Tuning a minibinder against a histidine phosphatase family protein

The target is a histidine phosphatase family protein from Gammaproteobacteria: MDCLGRRSVLKQLYFVRHGQTEWNAIRRMQGHQNSDLSDLGKQQADVNGKLLSDFNIQTLYVSPLGRTRQTAEIINNHLNLTPFFDERIKEWDCGDWSGHHYDDVTSNWAEEWQALMSDRFNYRGPNCENFPDMRGRVIPFLEELQVQDEQNITIISHGMIGRVMMSYLLEFDEQQSVSFQQPNDVVFRVTLDEDAKELCHFIGGDGPYPGAT

The starting design is a 64-residue minibinder: MDEVRRLLRQMERFGFPDREEIRRLRRWARMLEEGSLSPEERRELRRDLREARIAFDGYAMFHQ

Predicted structure:
Amino acid sequence: MDCLGRRSVLKQLYFVRHGQTEWNAIRRMQGHQNSDLSDLGKQQADVNGKLLSDFNIQTLYVSPLGRTRQTAEIINNHLNLTPFFDERIKEWDCGDWSGHHYDDVTSNWAEEWQALMSDRFNYRGPNCENFPDMRGRVIPFLEELQVQDEQNITIISHGMIGRVMMSYLLEFDEQQSVSFQQPNDVVFRVTLDEDAKELCHFIGGDGPYPGAT
Amino acid sequence: MDEVRRLLRQMERFGFPDREEIRRLRRWARMLEEGSLSPEERRELRRDLREARIAFDGYAMFHQ
Repeated sequence: MDCLGRRSVLKQLYFVRHGQTEWNAIRRMQGHQNSDLSDLGKQQADVNGKLLSDFNIQTLYVSPLGRTRQTAEIINNHLNLTPFFDERIKEWDCGDWSGHHYDDVTSNWAEEWQALMSDRFNYRGPNCENFPDMRGRVIPFLEELQVQDEQNITIISHGMIGRVMMSYLLEFDEQQSVSFQQPNDVVFRVTLDEDAKELCHFIGGDGPYPGAT
Repeated sequence: MDEVRRLLRQMERFGFPDREEIRRLRRWARMLEEGSLSPEERRELRRDLREARIAFDGYAMFHQ
């Protein structure tokens, strides 16, 4: 505790999603494939970079996929850090569905789609990861991160894998994990204290607002 | 009302494509602003909201 009886903040983790991509805009699944940021996506990244410049960010972790690299370049115009790329925080591997339009998946894989909707946490689509698979690769990353000295950390990743990481840190159950959503223009901050965990968010650079969106 | 408006905001931010689903939820939001719902209307709202949530959450898994 400090001299005012307040506890020290141990970690502030800023979970940032890549900006909107061209395939987001036309509803095509990306997974480990990639498309460029749209013009809106570049604007979202710049707004988020400006926001983050207010928080004394010490370390920048980035998924190595193209869309997160593009987002990180724009954000890093505001932070001027050397990014660490980590394969473990790549997006959900959506296997055979990668590159397909939403309508193609729901019609051509109707049975597999229904199975996924019946068990969003455990079902593995064709050659896809499930939530436990993703947890298996991100938990070691998060454990390594938590033993570092740096307190203010930005993680630039993706909609699914970001939720998996935050769900682990916040101890969400299966239902909470599959219901947690991150739009491209939302930054989540997870505060980890010895006795408490806190979630807040920023929308379009405004905030903080308590909880999830 | 809070869940209906929350889901509509999520649908907007993710570009959810089913315009009929969005219109149906918007009609519920207007009805809730204008007064109380009958028991049958509340039951129907809960059903429609559950269906819409499932549809959106599935779509959001594709939004990567």

All structures and outcomes here are computed predictions, not laboratory measurements.

The first mutant is F62P. In the binder's third helix, F62 rests against target residues M29, Y102, V105 and W113. Is F62P an upgrade over the starting design for binding?

Result: No, it's a predicted downgrade, and the starting design remains the running best. The mutant cannot be placed reliably on the target. Proline probably fills this hydrophobic pocket poorly, and it lacks the backbone NH that helps hold a helix together.

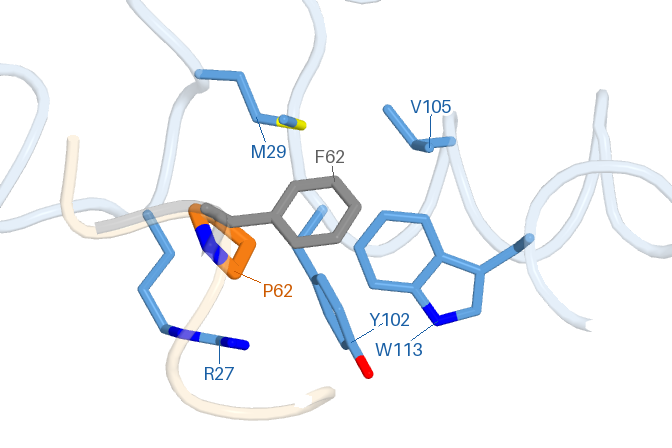
F62P beside target M29, Y102, V105 and W113, with the old side chain gray, the new one orange and target residues blue. Dashes in these pictures mark polar contacts in a single prediction; the discussion ignores those that don't recur across predictions.

The binder's loop residue P17 lies against target R27, while A60 in its third helix only grazes target Q181. What does P17Q/A60M do to the interaction?

Result: It loosens the predicted interaction. Binder Q17 finds no steady partner. M60 reaches target Q181 and binder I54 meets target M117, but binder F14 and F56 lose Q181, and binder R6 loses its hydrogen bond to target T213. Methionine may crowd its neighbours, or the loop may miss proline's stiffness.

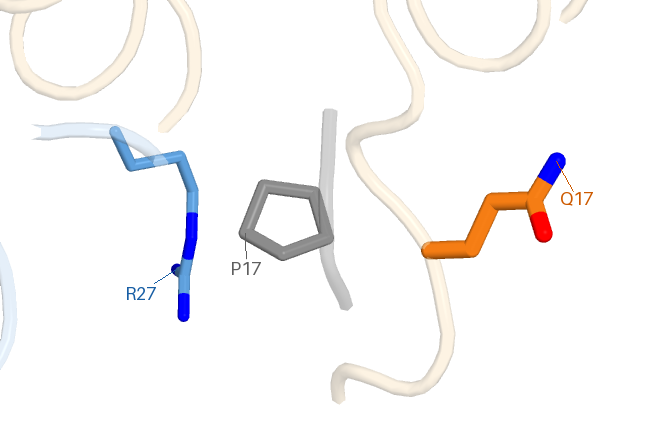
P17Q beside target R27.

In F56Y/F62M/H63Q/Q64H, binder F56 starts against target Q181 and F62 in its pocket. H63 hydrogen-bonds to target R17 and touches N24, while Q64 hydrogen-bonds to target H18, Q30, G31 and R67. Is binding better after these mutations, or not?

Result: It's predicted to be worse. Y56 adds a hydrogen bond to target Q181, and M62 keeps the pocket contacts. However, Q63 holds target R17 only through its own backbone, and H64 gives up target H18 and R67 while reaching W92 and M160. The lost polar contacts may be the cost, though no single mutation can be blamed.

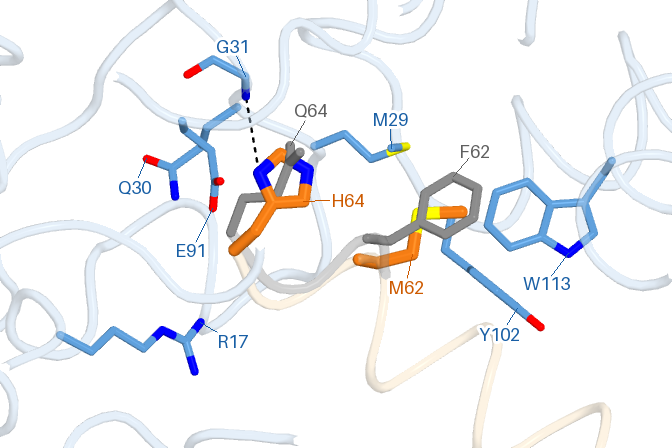
Q64H and F62M among target R17, M29, Q30, G31, E91, Y102 and W113.

Binder M61 nestles among target W92, L116, R120 and M160, next to the pocket holding binder F62. Does M61L/F62P weaken binding?

Result: Yes, it is predicted to, and no dependable bound arrangement emerges. F62P does this by itself, so the mutant says little about leucine at 61.

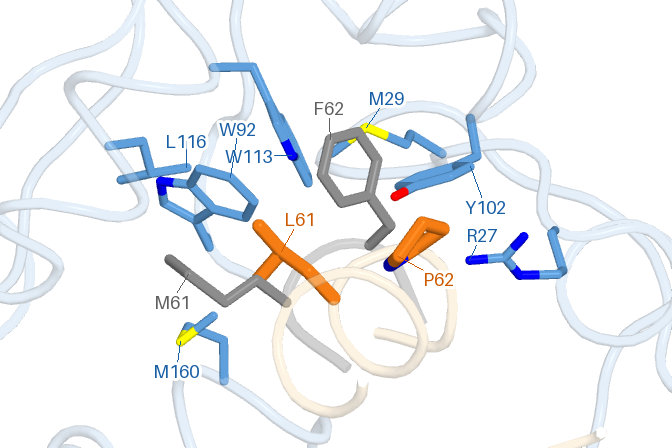
M61L and F62P near target M29, W92, Y102, W113, L116 and M160.

Q10, in the binder's first helix, brushes target Q181 and T213, and binder F62 sits among target M29, Y102, V105 and W113. Is Q10N/F62L likely to strengthen binding?

Result: Yes, the prediction favors it, and it becomes the running best. N10 hydrogen-bonds to target T213 as binder R6 lets go. L62 keeps the pocket contacts and adds target W92, suggesting that an aromatic ring is unnecessary here. Binder Q64 also gains contacts with target Q30 and C94. Either mutation could supply the benefit.

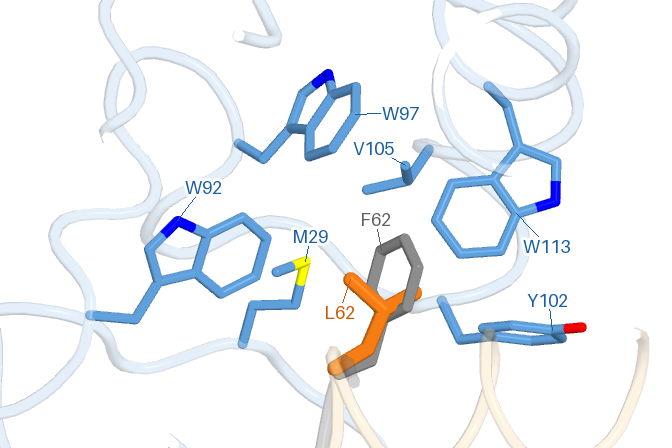
F62L among target M29, W92, Y102, V105 and W113.

Y59, in the binder's third helix, leans on target R27 and Y102. H63, in its tail, engages target R17 and N24. Is Y59W/H63Q an upgrade over the running best for binding?

Result: No, it's a large predicted downgrade, with no trustworthy placement on the target. Tryptophan may be too bulky, or glutamine a poor substitute for the histidine ring, but the pair cannot separate these explanations.

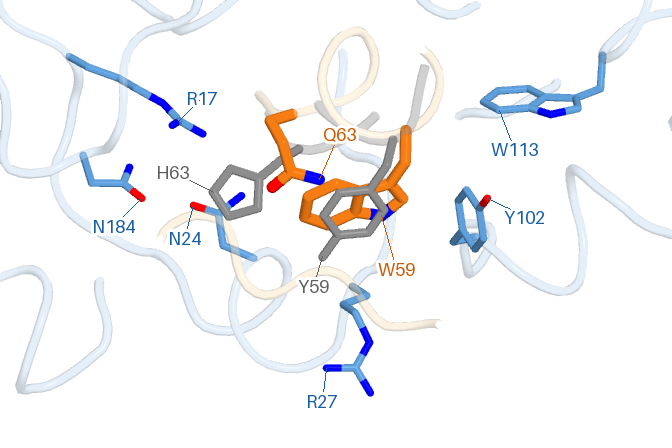
H63Q and Y59W near target R17, N24, R27 and Y102.

Binder I54, in the third helix, skims target M117 and R120. L62 fills the hydrophobic pocket, H63 bonds to target R17, and Q64 bonds to target H18, Q30, G31 and R67. What does I54Y/L62P/H63F/Q64A do to the interaction?

Result: It greatly loosens the predicted interaction, leaving the binder's position uncertain. Proline at 62 is again suspect, and neither phenylalanine nor alanine can make the tail's side-chain hydrogen bonds. Any separate effect of I54Y is hidden.

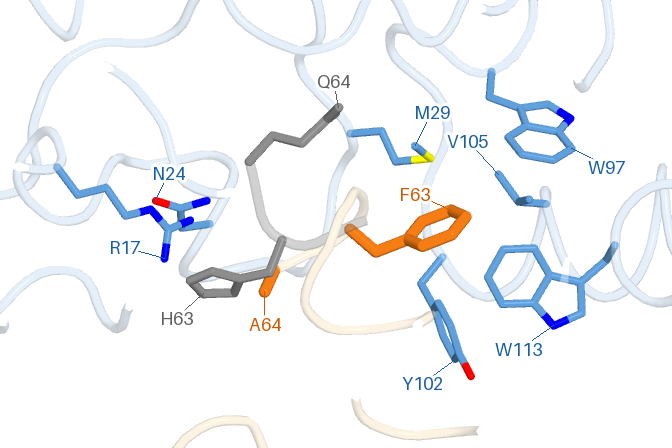
Q64A and H63F, with the mutant laid onto the earlier design's pose, near target R17, N24, M29 and Y102.

Now take H63Q alone. Binder H63 bonds to target R17 through side chain and backbone, and lies against target N24. Is binding better after H63Q, or not?

Result: It's predicted to be far worse. Only the backbone bond to target R17 survives at this position. Elsewhere, binder Q64 gains target W92 and binder P17 loses target Y102. Glutamine is polar too, but it apparently cannot reproduce the ring's shape and bonding geometry.

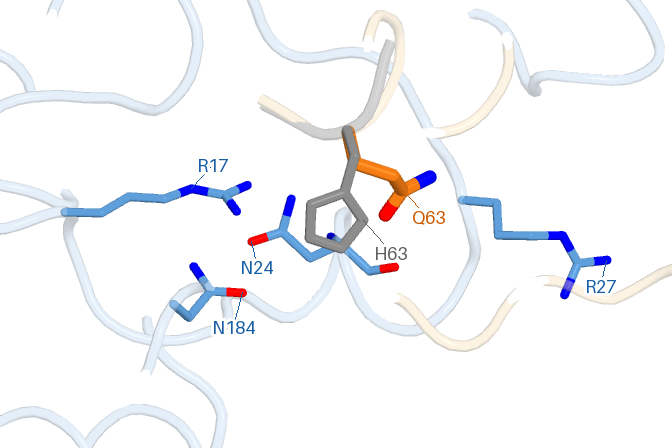
H63Q beside target R17, N24, R27 and N184.

Binder I54 makes only glancing contact with target M117 and R120. Does I54Y by itself weaken binding?

Result: No, it strengthens predicted binding and joins Q10N/F62L in the running best. Y54 settles against target M117, probably because the longer side chain spans a gap that isoleucine leaves open. Other contacts shift, with target W92 touching binder Q64 in place of M61. A useful mutation can thus go unnoticed inside a losing combination.

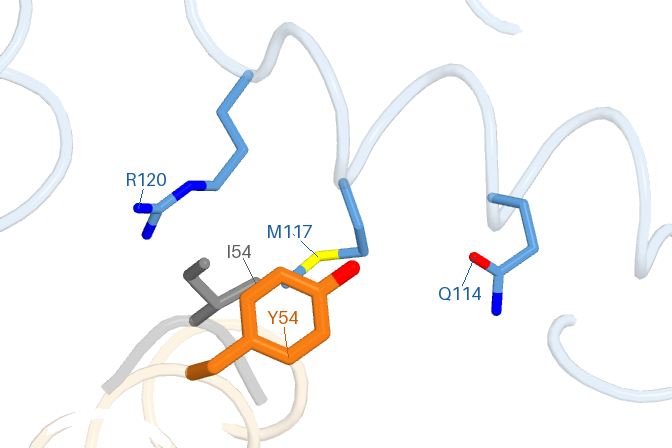
I54Y beside target Q114, M117 and R120.

D57, in the binder's third helix, forms a salt bridge with target R120 and a hydrogen bond with target Q181. Binder H63 still engages target R17 and N24. Is D57F/H63S likely to strengthen binding?

Result: No, it is expected to weaken it greatly. F57 touches target M117 and R120 but loses the salt bridge and hydrogen bond. S63 bonds to target R17 and Y102 yet no longer reaches N24. Losing the charge, the histidine ring or both could explain the drop.

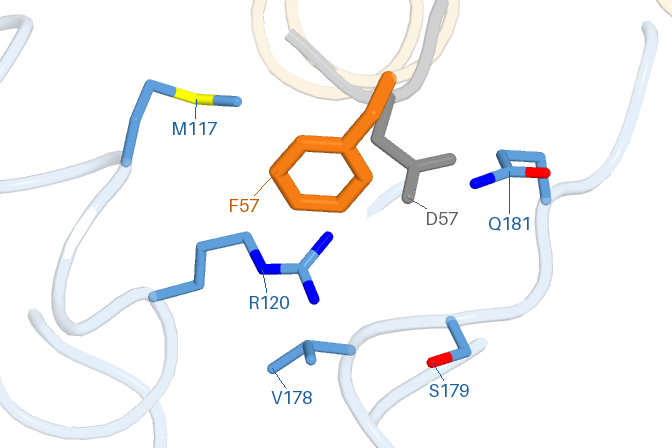
D57F near target M117, R120 and Q181.

H63Y puts a different ring where the binder's histidine meets target R17 and N24. Is it an upgrade over the running best for binding?

Result: No, it's a predicted downgrade. Y63 lies against target R17, N24 and N184 and hydrogen-bonds to N184, but the side-chain bond to R17 disappears. Binder F14 also loses target Q181, and binder Q64 loses target W92. With gains as well as losses, the contacts do not clearly explain the outcome.

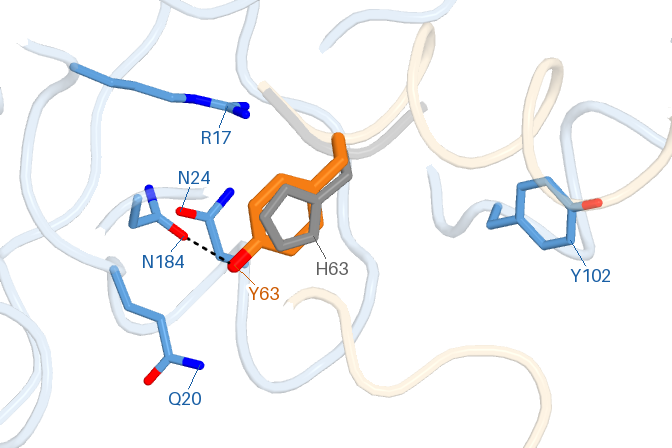
H63Y among target R17, Q20, N24, Y102 and N184.

The binder's terminal Q64 now hydrogen-bonds to target H18, Q30 and G31 and touches E91, W92 and C94. What does Q64N do to the interaction?

Result: Nothing notable; the predicted interaction holds, and the running best keeps Q64. N64 still bonds to the backbone of target Q30 and G31 and touches E91, while its own backbone switches from target H18 to R67. The shorter amide seems sufficient, even without target W92 and C94.

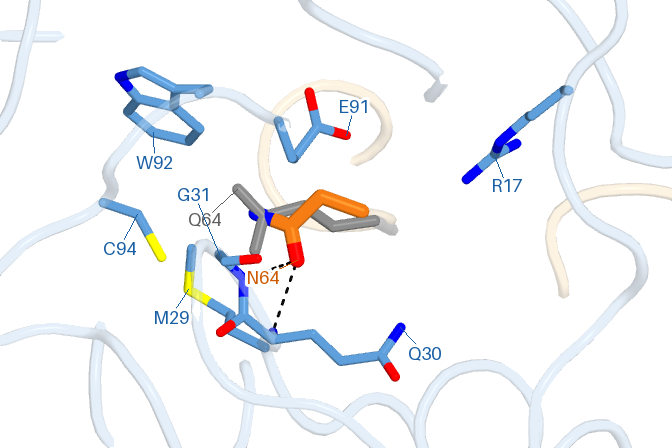
Q64N among target Q30, G31, E91, W92 and C94.

F14, in the binder's first helix, covers target Q181, Q182 and P183, and binder P17 grazes target R27. D57 pairs with target R120, and L62 occupies the hydrophobic pocket. Is binding better after F14L/P17A/D57A/L62H, or not?

Result: It's predicted to be much worse, with no convincing bound structure. Removing the salt bridge, shrinking F14 and putting polar histidine in a greasy pocket are all plausible causes, but none is isolated.

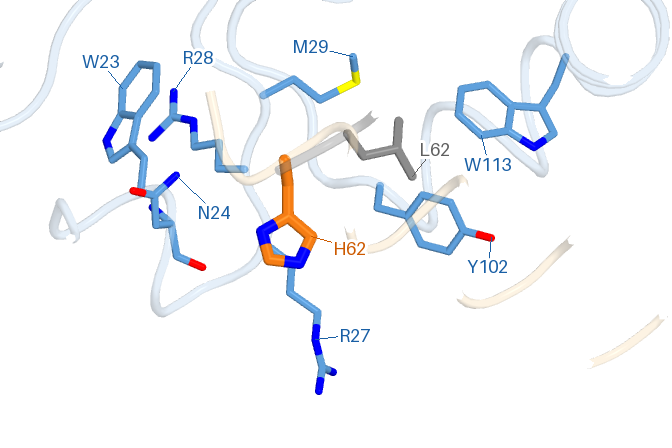
L62H near target R27, M29, Y102 and W113.

Binder M61 currently touches target L116, R120 and M160. Does M61L alone weaken binding?

Result: No, predicted binding looks unaffected, and the running best keeps M61. L61 retains those partners and adds target W113, so this patch appears to accept either hydrophobic side chain. That also points to proline as the problem in M61L/F62P.

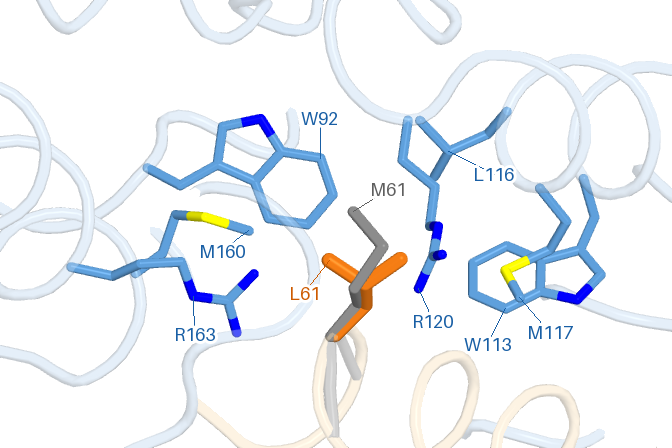
M61L among target W113, L116, R120 and M160.

G58, in the binder's third helix, has no side chain and scarcely reaches target W113 and M117. Is G58W likely to strengthen binding?

Result: No, it is predicted to be neutral and is not carried forward. W58 spreads across target W113, L116, M117 and R120, but binder D57 loses its salt bridge to R120 and binder L62 loses target V105. The new packing may simply offset what it disturbs.

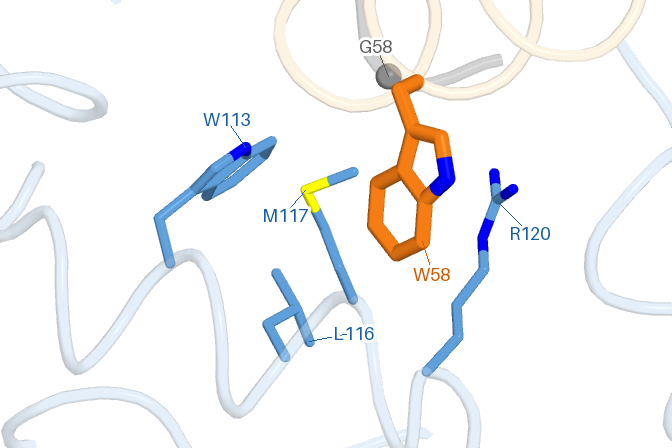
G58W beside target W113, L116, M117 and R120.

Binder L62 contacts target M29, Y102, V105 and W113, while binder Q64 bonds to target H18, Q30 and G31. Is L62I/Q64W an upgrade over the running best for binding?

Result: No, it's a steep predicted downgrade, and the binder has no reliable placement. Tryptophan may be too large for a site that suits amides, and isoleucine branches close to the backbone, which may fit the pocket less well. Either could be responsible.

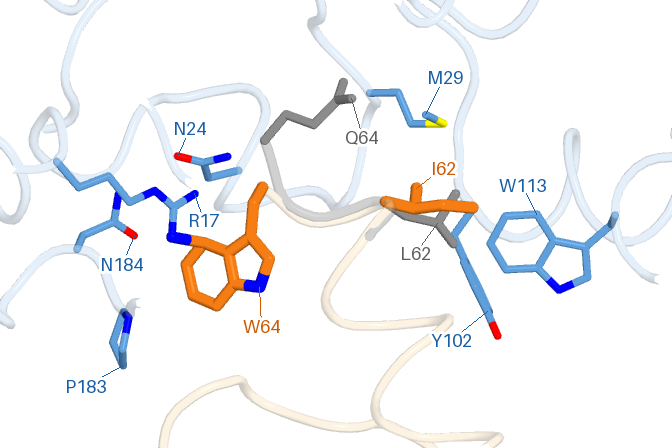
Q64W and L62I near target R17, N24, M29, Y102 and W113.

M31, in the binder's second helix, has no steady target contact. Binder L62 sits in the hydrophobic pocket, H63 meets target R17 and N24, and Q64 bonds to target H18, Q30 and G31. What does M31I/L62M/H63Y/Q64N do to the interaction?

Result: It tightens the predicted interaction, and the mutant becomes the running best. I31 also lacks a steady partner. M62 keeps target M29, Y102 and W113 and trades V105 for T106. Y63 bonds to target N184 and, through its backbone, to R17 and Y102. N64 bonds to target Q30, G31 and R67, and binder M61 regains target W92. Since H63Y alone is unfavorable and Q64N neutral, the neighbouring changes may help tyrosine fit, though no single mutation can be credited.

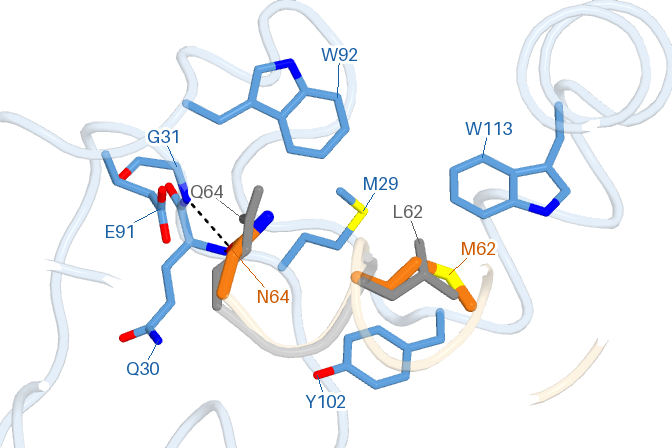
Q64N and L62M among target M29, Q30, G31, E91, Y102 and W113.

The best design overall carries Q10N/M31I/I54Y/F62M/H63Y/Q64N and is predicted to bind far better than the start, with a confidently modelled interface: MDEVRRLLRNMERFGFPDREEIRRLRRWARILEEGSLSPEERRELRRDLREARYAFDGYAMMYN

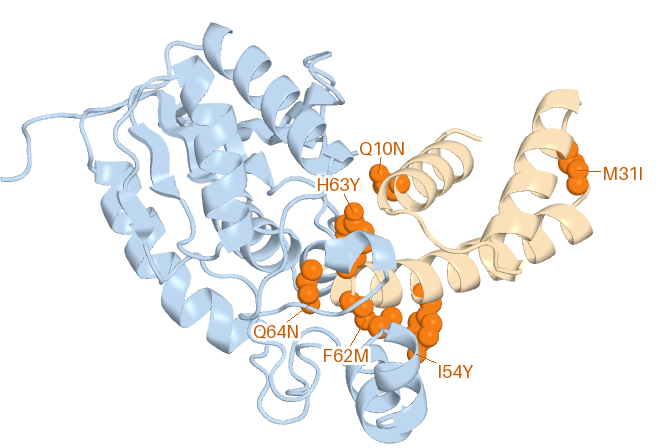
The final complex, with the target pale blue, the binder pale orange and side chains that differ from the start as orange spheres.

The predictions favor a binder that grips this target mainly through its third helix and tail. Positions 61 and 62 suit methionine or leucine, with 61 against target L116 and M160, and 62 among target M29, Y102 and W113. Position 63 prefers a ring that can hydrogen-bond near target R17 and N24: histidine, or tyrosine when accompanied by M31I/L62M/Q64N. Position 64 suits an amide that reaches the backbone of target Q30 and G31. Tyrosine at 54 adds packing against target M117, and the best design keeps D57 paired with target R120, Y59 against target R27 and Y102, and first-helix R13 and F14 around target P183.

The predictions argue against proline at 62 and glutamine at 63, and show no net benefit from tryptophan at 58. More tentatively, since these appear only in combinations, they discourage removing the charge at 57, placing histidine or isoleucine at 62, and replacing the amide at 64.